# Side-chain replacements in a minibinder against a DUF1104 protein

The surface that the binder covers on its target, a DUF1104 domain-containing protein from Campylobacterales, runs from a largely hydrophobic N-terminal helix, through a more polar loop, to a short helix followed by a tyrosine. The binder is a 91-residue miniprotein that meets this surface with three helices. All structures and effects on binding described here are computed, not measured.

Target sequence: MKIIIAFLLACTISFAKTDYSEMSTQELIAIMGYVKKSEENKFNNELRSRIPTMNEKEKKEYLKNKKKQNK

Starting binder sequence: SREALIREIEDMIFDWGVNTAIYILENGYSIDEAEEIIYSNKHNVIPRVIALINRLAESEDETKELVVNKVKAIQTWSIKLLDLVKAIKNQ

At the outset, binder helix 1 and the later turns of helix 3 rest on the target's N-terminal helix, while helix 2 and the earlier turns of helix 3 cover target Gln26 to Tyr34. Each mutant is made from and compared with the baseline, the best design so far, which changes only when a mutant improves on it. Residues belong to the binder unless assigned to the target.

## Helix 3 and its neighbours along the target

The first mutant combines Lys72→Ala, Trp77→Pro and Lys80→Arg, and is predicted to weaken binding greatly. In the baseline, Lys72 lies against target Lys17 and Met23, Trp77 covers target Leu9 and Ile13, and Lys80 meets target Thr12. The mutant cannot be placed reliably on the target. Proline may disrupt helix 3, although its effect is not isolated.

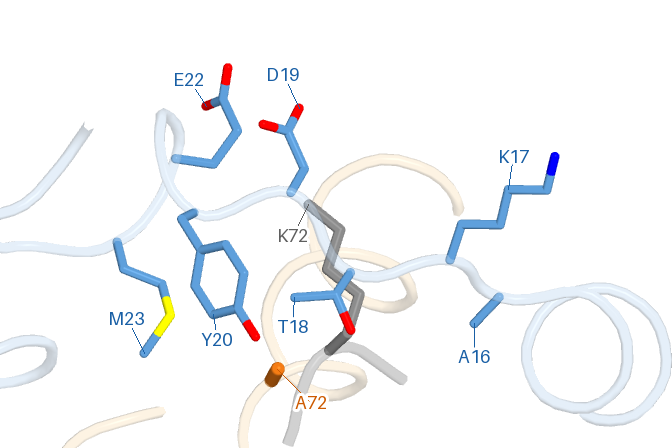
Lys72→Ala near target Lys17 and Met23, with the old side chain gray, the new one orange and target residues blue. Dashes in these pictures mark polar contacts in a single prediction; only those that persist from model to model count as bonds in the text.

Leu25→Val, Lys64→Thr and Val71→Lys together also weaken predicted binding sharply. Leu25 only grazes target Ile5, whereas Lys64 rests on target Tyr34 and Val71 on target Glu27 and Ile31. No dependable complex emerges, but a long, charged lysine plausibly fits poorly where valine meets the target's isoleucine.

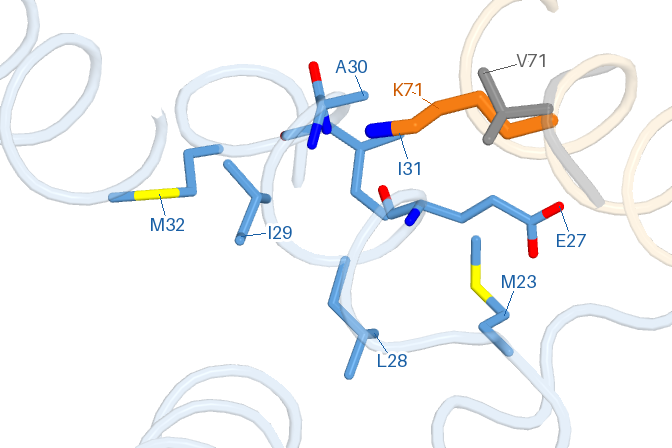
Val71→Lys, superimposed on the baseline pose, beside target Glu27 and Ile31.

With Val18→Ile, Asn54→Asp and Leu81→Val, binding is predicted to weaken. Val18 ordinarily contacts target Lys2 and Ala6, Asn54 hydrogen-bonds to target Tyr34, and Leu81 touches target Leu9. These modest changes in shape and charge leave the binder's position uncertain, so the loss cannot be traced to a particular contact.

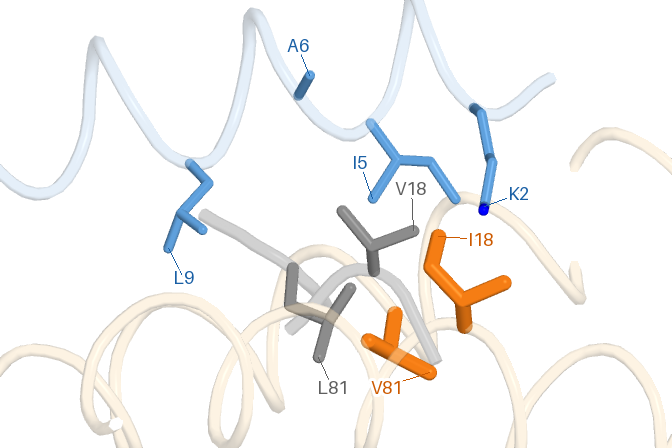
Val18→Ile and Leu81→Val with target Lys2, Ile5, Ala6 and Leu9.

Pairing Gln75→Ala with Trp77→Met is predicted to weaken binding severely. Gln75 lies against target Glu27 and hydrogen-bonds to it through the binder's backbone, while Trp77 offers a broad ring to target Leu9 and Ile13. Both new side chains are smaller, but without a trustworthy model, lost packing remains a conjecture.

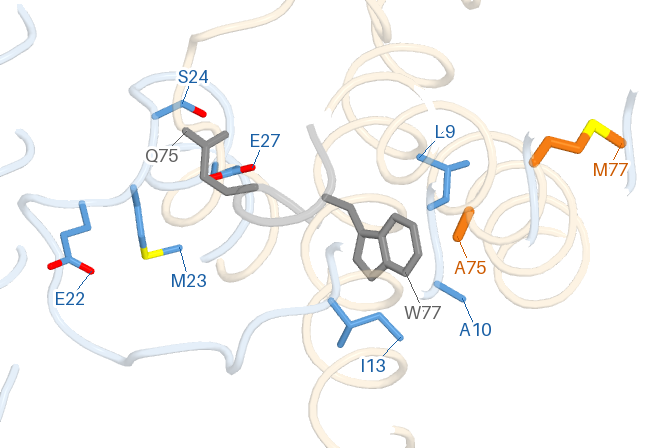
Gln75→Ala and Trp77→Met, overlaid on the baseline pose, with target Leu9, Ile13 and Glu27.

Lys72→Leu alone leaves predicted binding essentially unchanged. Leucine keeps the contact with target Met23 but gives up target Lys17, and Leu81 parts from target Leu9. The positive charge at position 72 therefore appears dispensable. The starting design remains the baseline.

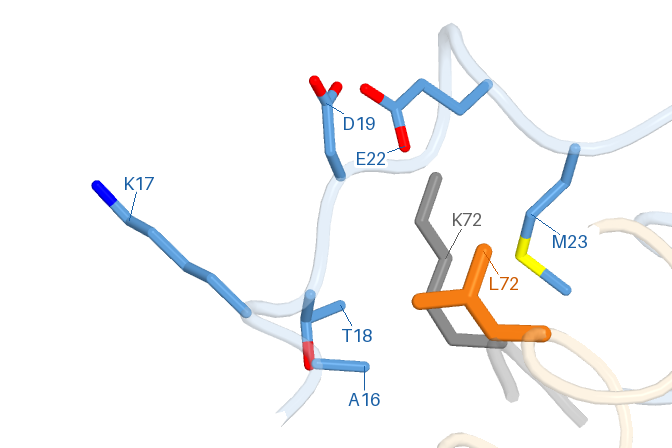
Lys72→Leu beside the target loop, including Lys17 and Met23.

The combination of Gln75→Arg and Trp77→Ser is predicted to strengthen binding and becomes the baseline. Arginine retains contact with target Glu27, reaches target Thr18, Glu22 and Met23, and hydrogen-bonds to the backbone of that Glu22. Serine merely brushes target Leu9 and Thr12, and Val18, Lys42 and Leu81 lose some packing. The tryptophan is evidently not essential, although either replacement could account for the gain.

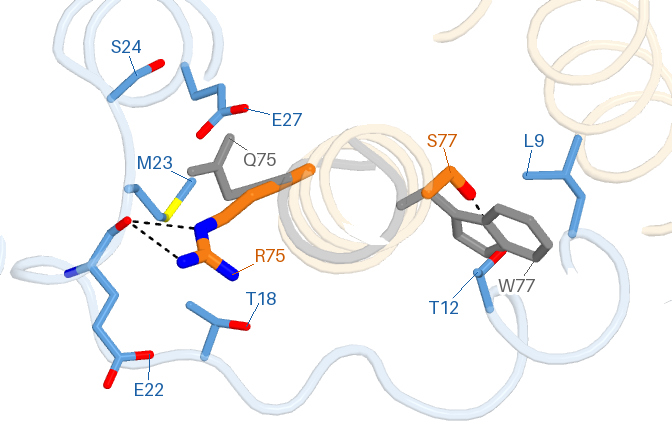
Gln75→Arg and Trp77→Ser with target Leu9, Thr12, Glu22, Met23 and Glu27.

## Helices 2 and 3 around the target's short helix

Pro47→Gln strengthens predicted binding and is carried forward. The proline has no consistent target contact, and glutamine only skims target Ala30 and Glu61. Nearby, Lys42 regains its packing against target Glu27, while His43 leaves target Gln26. With so little direct contact, the benefit may come from a more regular helix 2, since glutamine restores the backbone hydrogen-bond donor that proline lacks.

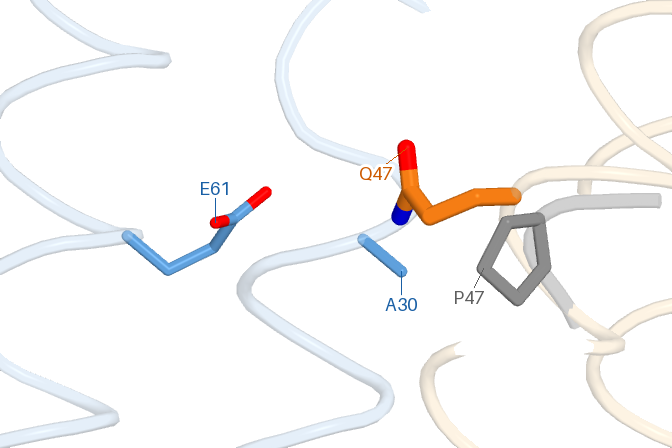
Pro47→Gln with target Ala30 and Glu61.

Introducing Lys64→Phe with Asn69→Tyr is predicted to weaken binding greatly. Lys64 lies along target Tyr34, and Asn69 makes only glancing contact with target Phe15. Although aromatic rings could in principle pair with these target residues, the mutant has no convincing docked arrangement, perhaps because the rigid side chains are hard to accommodate.

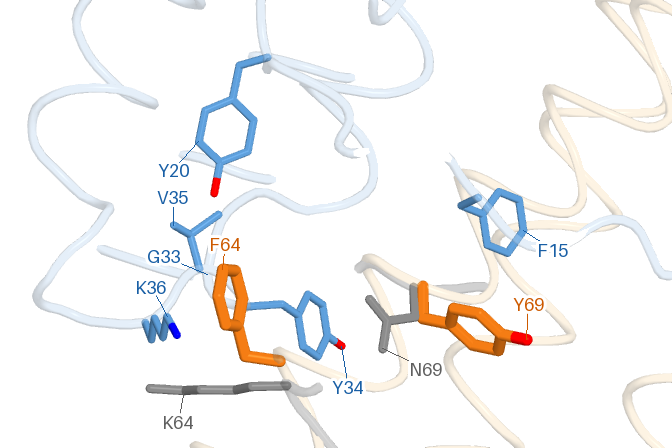
Lys64→Phe and Asn69→Tyr, placed on the baseline pose, near target Tyr34 and Phe15.

His43→Glu and Ile88→Tyr make no appreciable difference to predicted binding and are not retained. Histidine contacts target Glu61, whereas glutamate forms a salt bridge with target Lys57 while sitting close to that same Glu61, so attraction and repulsion may cancel. Neither residue at position 88 engages the target steadily.

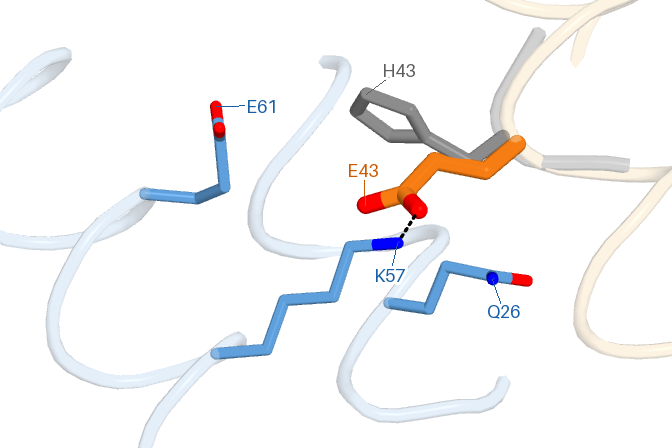
His43→Glu with target Gln26, Lys57 and Glu61.

A mutant carrying Lys72→Gln and Ala73→Tyr is predicted to bind more weakly. Glutamine still touches target Thr18 but loses lysine's hydrogen bond to its backbone and the contact with target Met23. Tyrosine, like the alanine before it, finds no lasting partner. Packing of Val67 on target Ile31 and a salt bridge from Arg75 to target Glu22 appear, but evidently do not compensate.

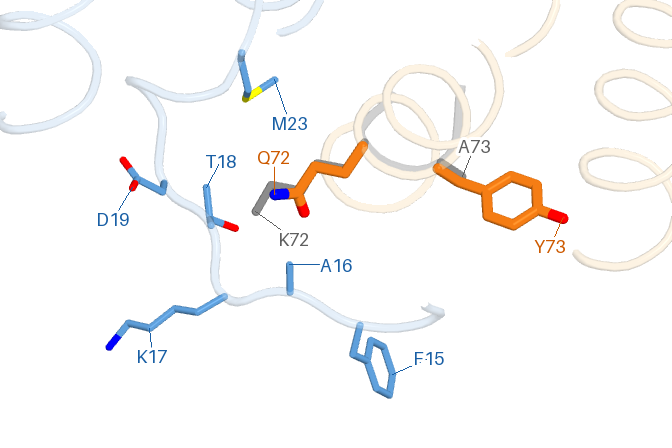
Lys72→Gln and Ala73→Tyr near target Phe15, Thr18 and Met23.

Asn54→Arg, Lys64→Leu and Val67→Ala jointly cause a large drop in predicted binding. All the original residues engage target Tyr34, Asn54 by a hydrogen bond and the others by packing. The mutant's placement is unresolved, but altering them together probably dismantles the site that holds the ring.

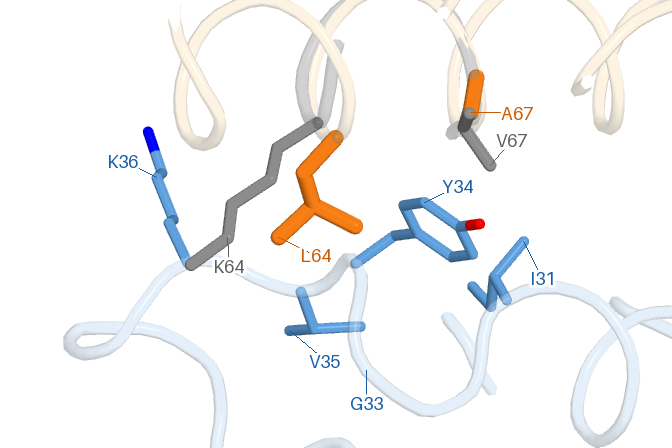
Lys64→Leu and Val67→Ala, superimposed on the baseline pose, with target Ile31 and Tyr34.

After Tyr39→Lys and Thr63→Arg, predicted binding is about the same, and the baseline stands. Tyr39 packs against target Gln26, bonds to it through the binder's backbone and hydrogen-bonds to target Glu58, whereas lysine scarcely reaches that glutamine. Arginine preserves threonine's contact with target Tyr34. The contacts do not explain why losing the tyrosine costs so little.

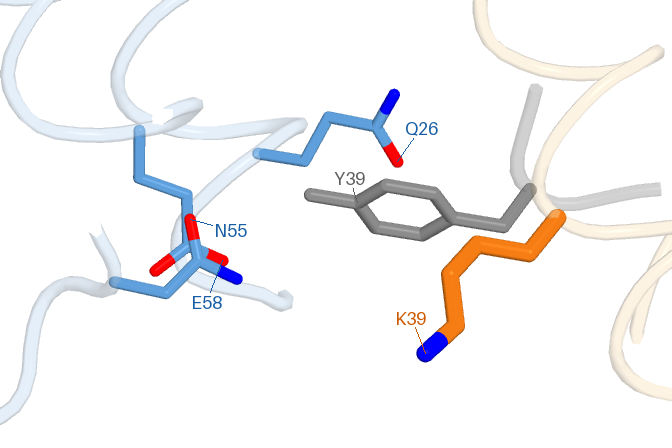
Tyr39→Lys with target Gln26, Asn55 and Glu58.

## The target loop and its flanking surfaces

Phe14→Thr, Asn54→Asp and Arg75→Ala are together predicted to strengthen binding, and all enter the baseline. Phe14 has no stable contact by this stage, while threonine lightly touches the target's N-terminal helix. Aspartate keeps the hydrogen bond to target Tyr34. Alanine retains target Met23 but sheds arginine's contacts with target Glu22 and Glu27. Meanwhile, binder Ile13 meets target Ile13, Val67 meets target Ile31, and the Lys72 backbone bonds to target Thr18. Smaller side chains may let the surfaces settle closer, though no replacement can be credited individually.

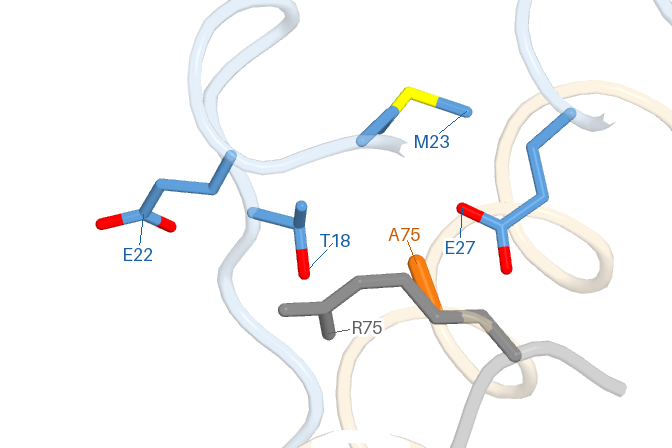
Arg75→Ala with target Thr18, Glu22, Met23 and Glu27.

With Glu10→Gln, Asp61→Glu and Lys72→Gln, predicted binding strengthens again, giving a new baseline. Position 10 stays against target Ile13, and position 61 still has no steady partner. Gln72 trades lysine's hydrogen bonds with target Thr18 for bonds to the target's Asp19 backbone and Glu22, and packs along the loop. Thr76 and Ile79 also engage target Glu22, and the Ala75 backbone bonds to target Glu27. The same glutamine fared worse alongside Tyr73 and Arg75, which suggests that its value depends on its neighbours.

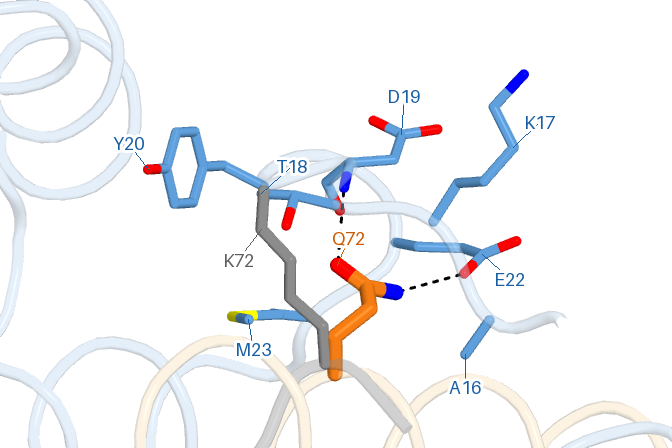
Lys72→Gln with target Lys17, Thr18, Asp19, Glu22 and Met23.

Combining Ile13→Leu, Ala73→Arg and Lys80→Arg is predicted to weaken binding sharply. Binder Ile13, Ala73 and Gln10 all lose their packing against target Ile13. Arg73 instead bonds to the backbone of target Thr12 and Ser14, and Arg80, replacing a lysine that hardly touches the target, bonds to the backbone of target Ala10. These polar contacts seem a poor exchange for covering a hydrophobic side chain.

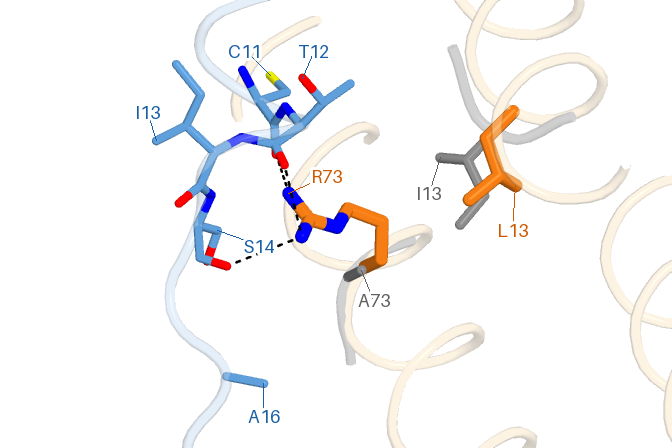
Ala73→Arg and Ile13→Leu around target Thr12, Ile13 and Ser14.

Lys64→Arg, Ile74→Ala and Ile88→Val likewise give much weaker predicted binding. Arginine stays on target Tyr34 and adds hydrogen bonds to the backbone of target Gly33 and Val35, while position 74 remains marginal to target Glu27. However, valine loses the contact that Ile88 now makes with target Met1, Ile46 leaves target Gln26, and Gln72 releases target Asp19. Shortening the isoleucines may disturb the seating of helix 3, but the arginine could also contribute.

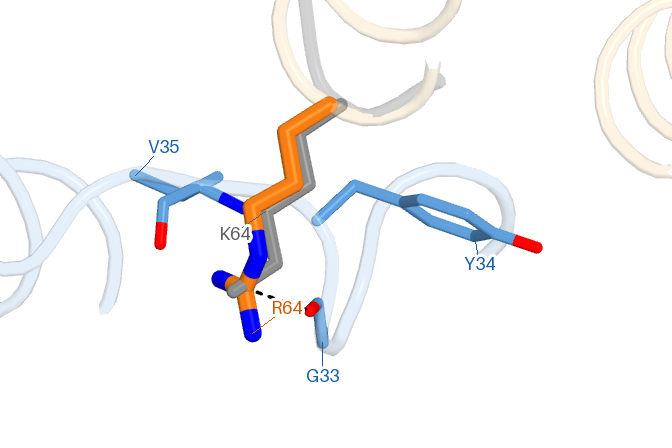
Lys64→Arg with target Gly33, Tyr34 and Val35.

The pair Thr63→Arg and Ala75→Arg is predicted to weaken binding greatly. Position 63 keeps its contact with target Tyr34. Arg75 gains a salt bridge to target Glu22 but lacks alanine's backbone hydrogen bond to target Glu27, and both Gln10 and binder Ile13 lose target Ile13. Because Arg63 was tolerated alongside Lys39, bulk at position 75 is the likelier cause: arginine, once part of an improvement, may no longer fit the rearranged interface.

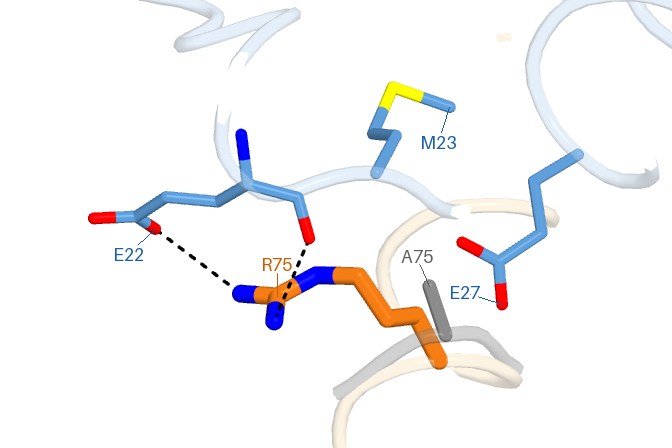
Ala75→Arg with target Glu22, Met23 and Glu27.

## The interface as a whole

The best design is the baseline established by Glu10→Gln, Asp61→Glu and Lys72→Gln. Relative to the start, it also carries Phe14→Thr, Pro47→Gln, Asn54→Asp, Gln75→Ala and Trp77→Ser. Its interface is modelled with confidence, and it is predicted to bind far more strongly than the starting design.

Final binder sequence: SREALIREIQDMITDWGVNTAIYILENGYSIDEAEEIIYSNKHNVIQRVIALIDRLAESEEETKELVVNKVQAIATSSIKLLDLVKAIKNQ

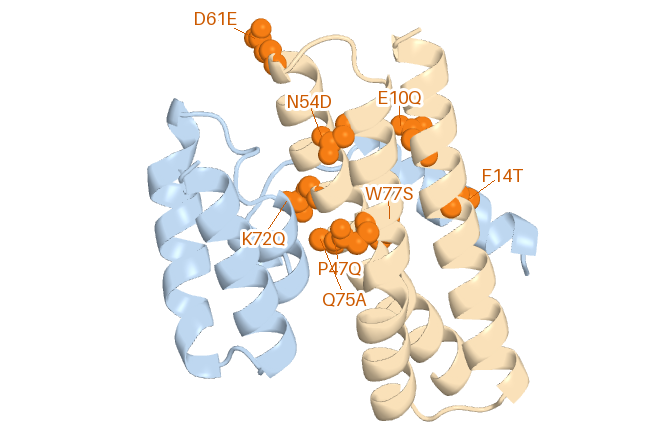
The final complex, with the target pale blue, the binder pale orange and side chains that differ from the start as orange spheres.

The predictions favor mostly nonpolar coverage of the target's N-terminal helix, supplied by binder Ile13, Val18, Ala21, Ala73, Leu81, Leu84 and Ile88. Around target Ile31 and Tyr34, they favor keeping the aliphatic Ile50, Val67, Val68 and Val71, together with Lys64 and a short hydrogen-bonding residue at position 54. Between these patches, polar contacts suit the target: Lys42 pairs with target Glu27, while Gln72 and Thr76 bond to target Glu22, with a small alanine at position 75 in this setting.

The predictions disfavor proline at position 47 and probably elsewhere within the helices. On the less direct evidence of combined replacements, they also disfavor bulk at position 73, charge at position 71, replacement of Lys64 and trimming of the aliphatic residues of helix 3. Added hydrogen bonds or salt bridges are not expected to help when they come at the cost of packing on target Ile13.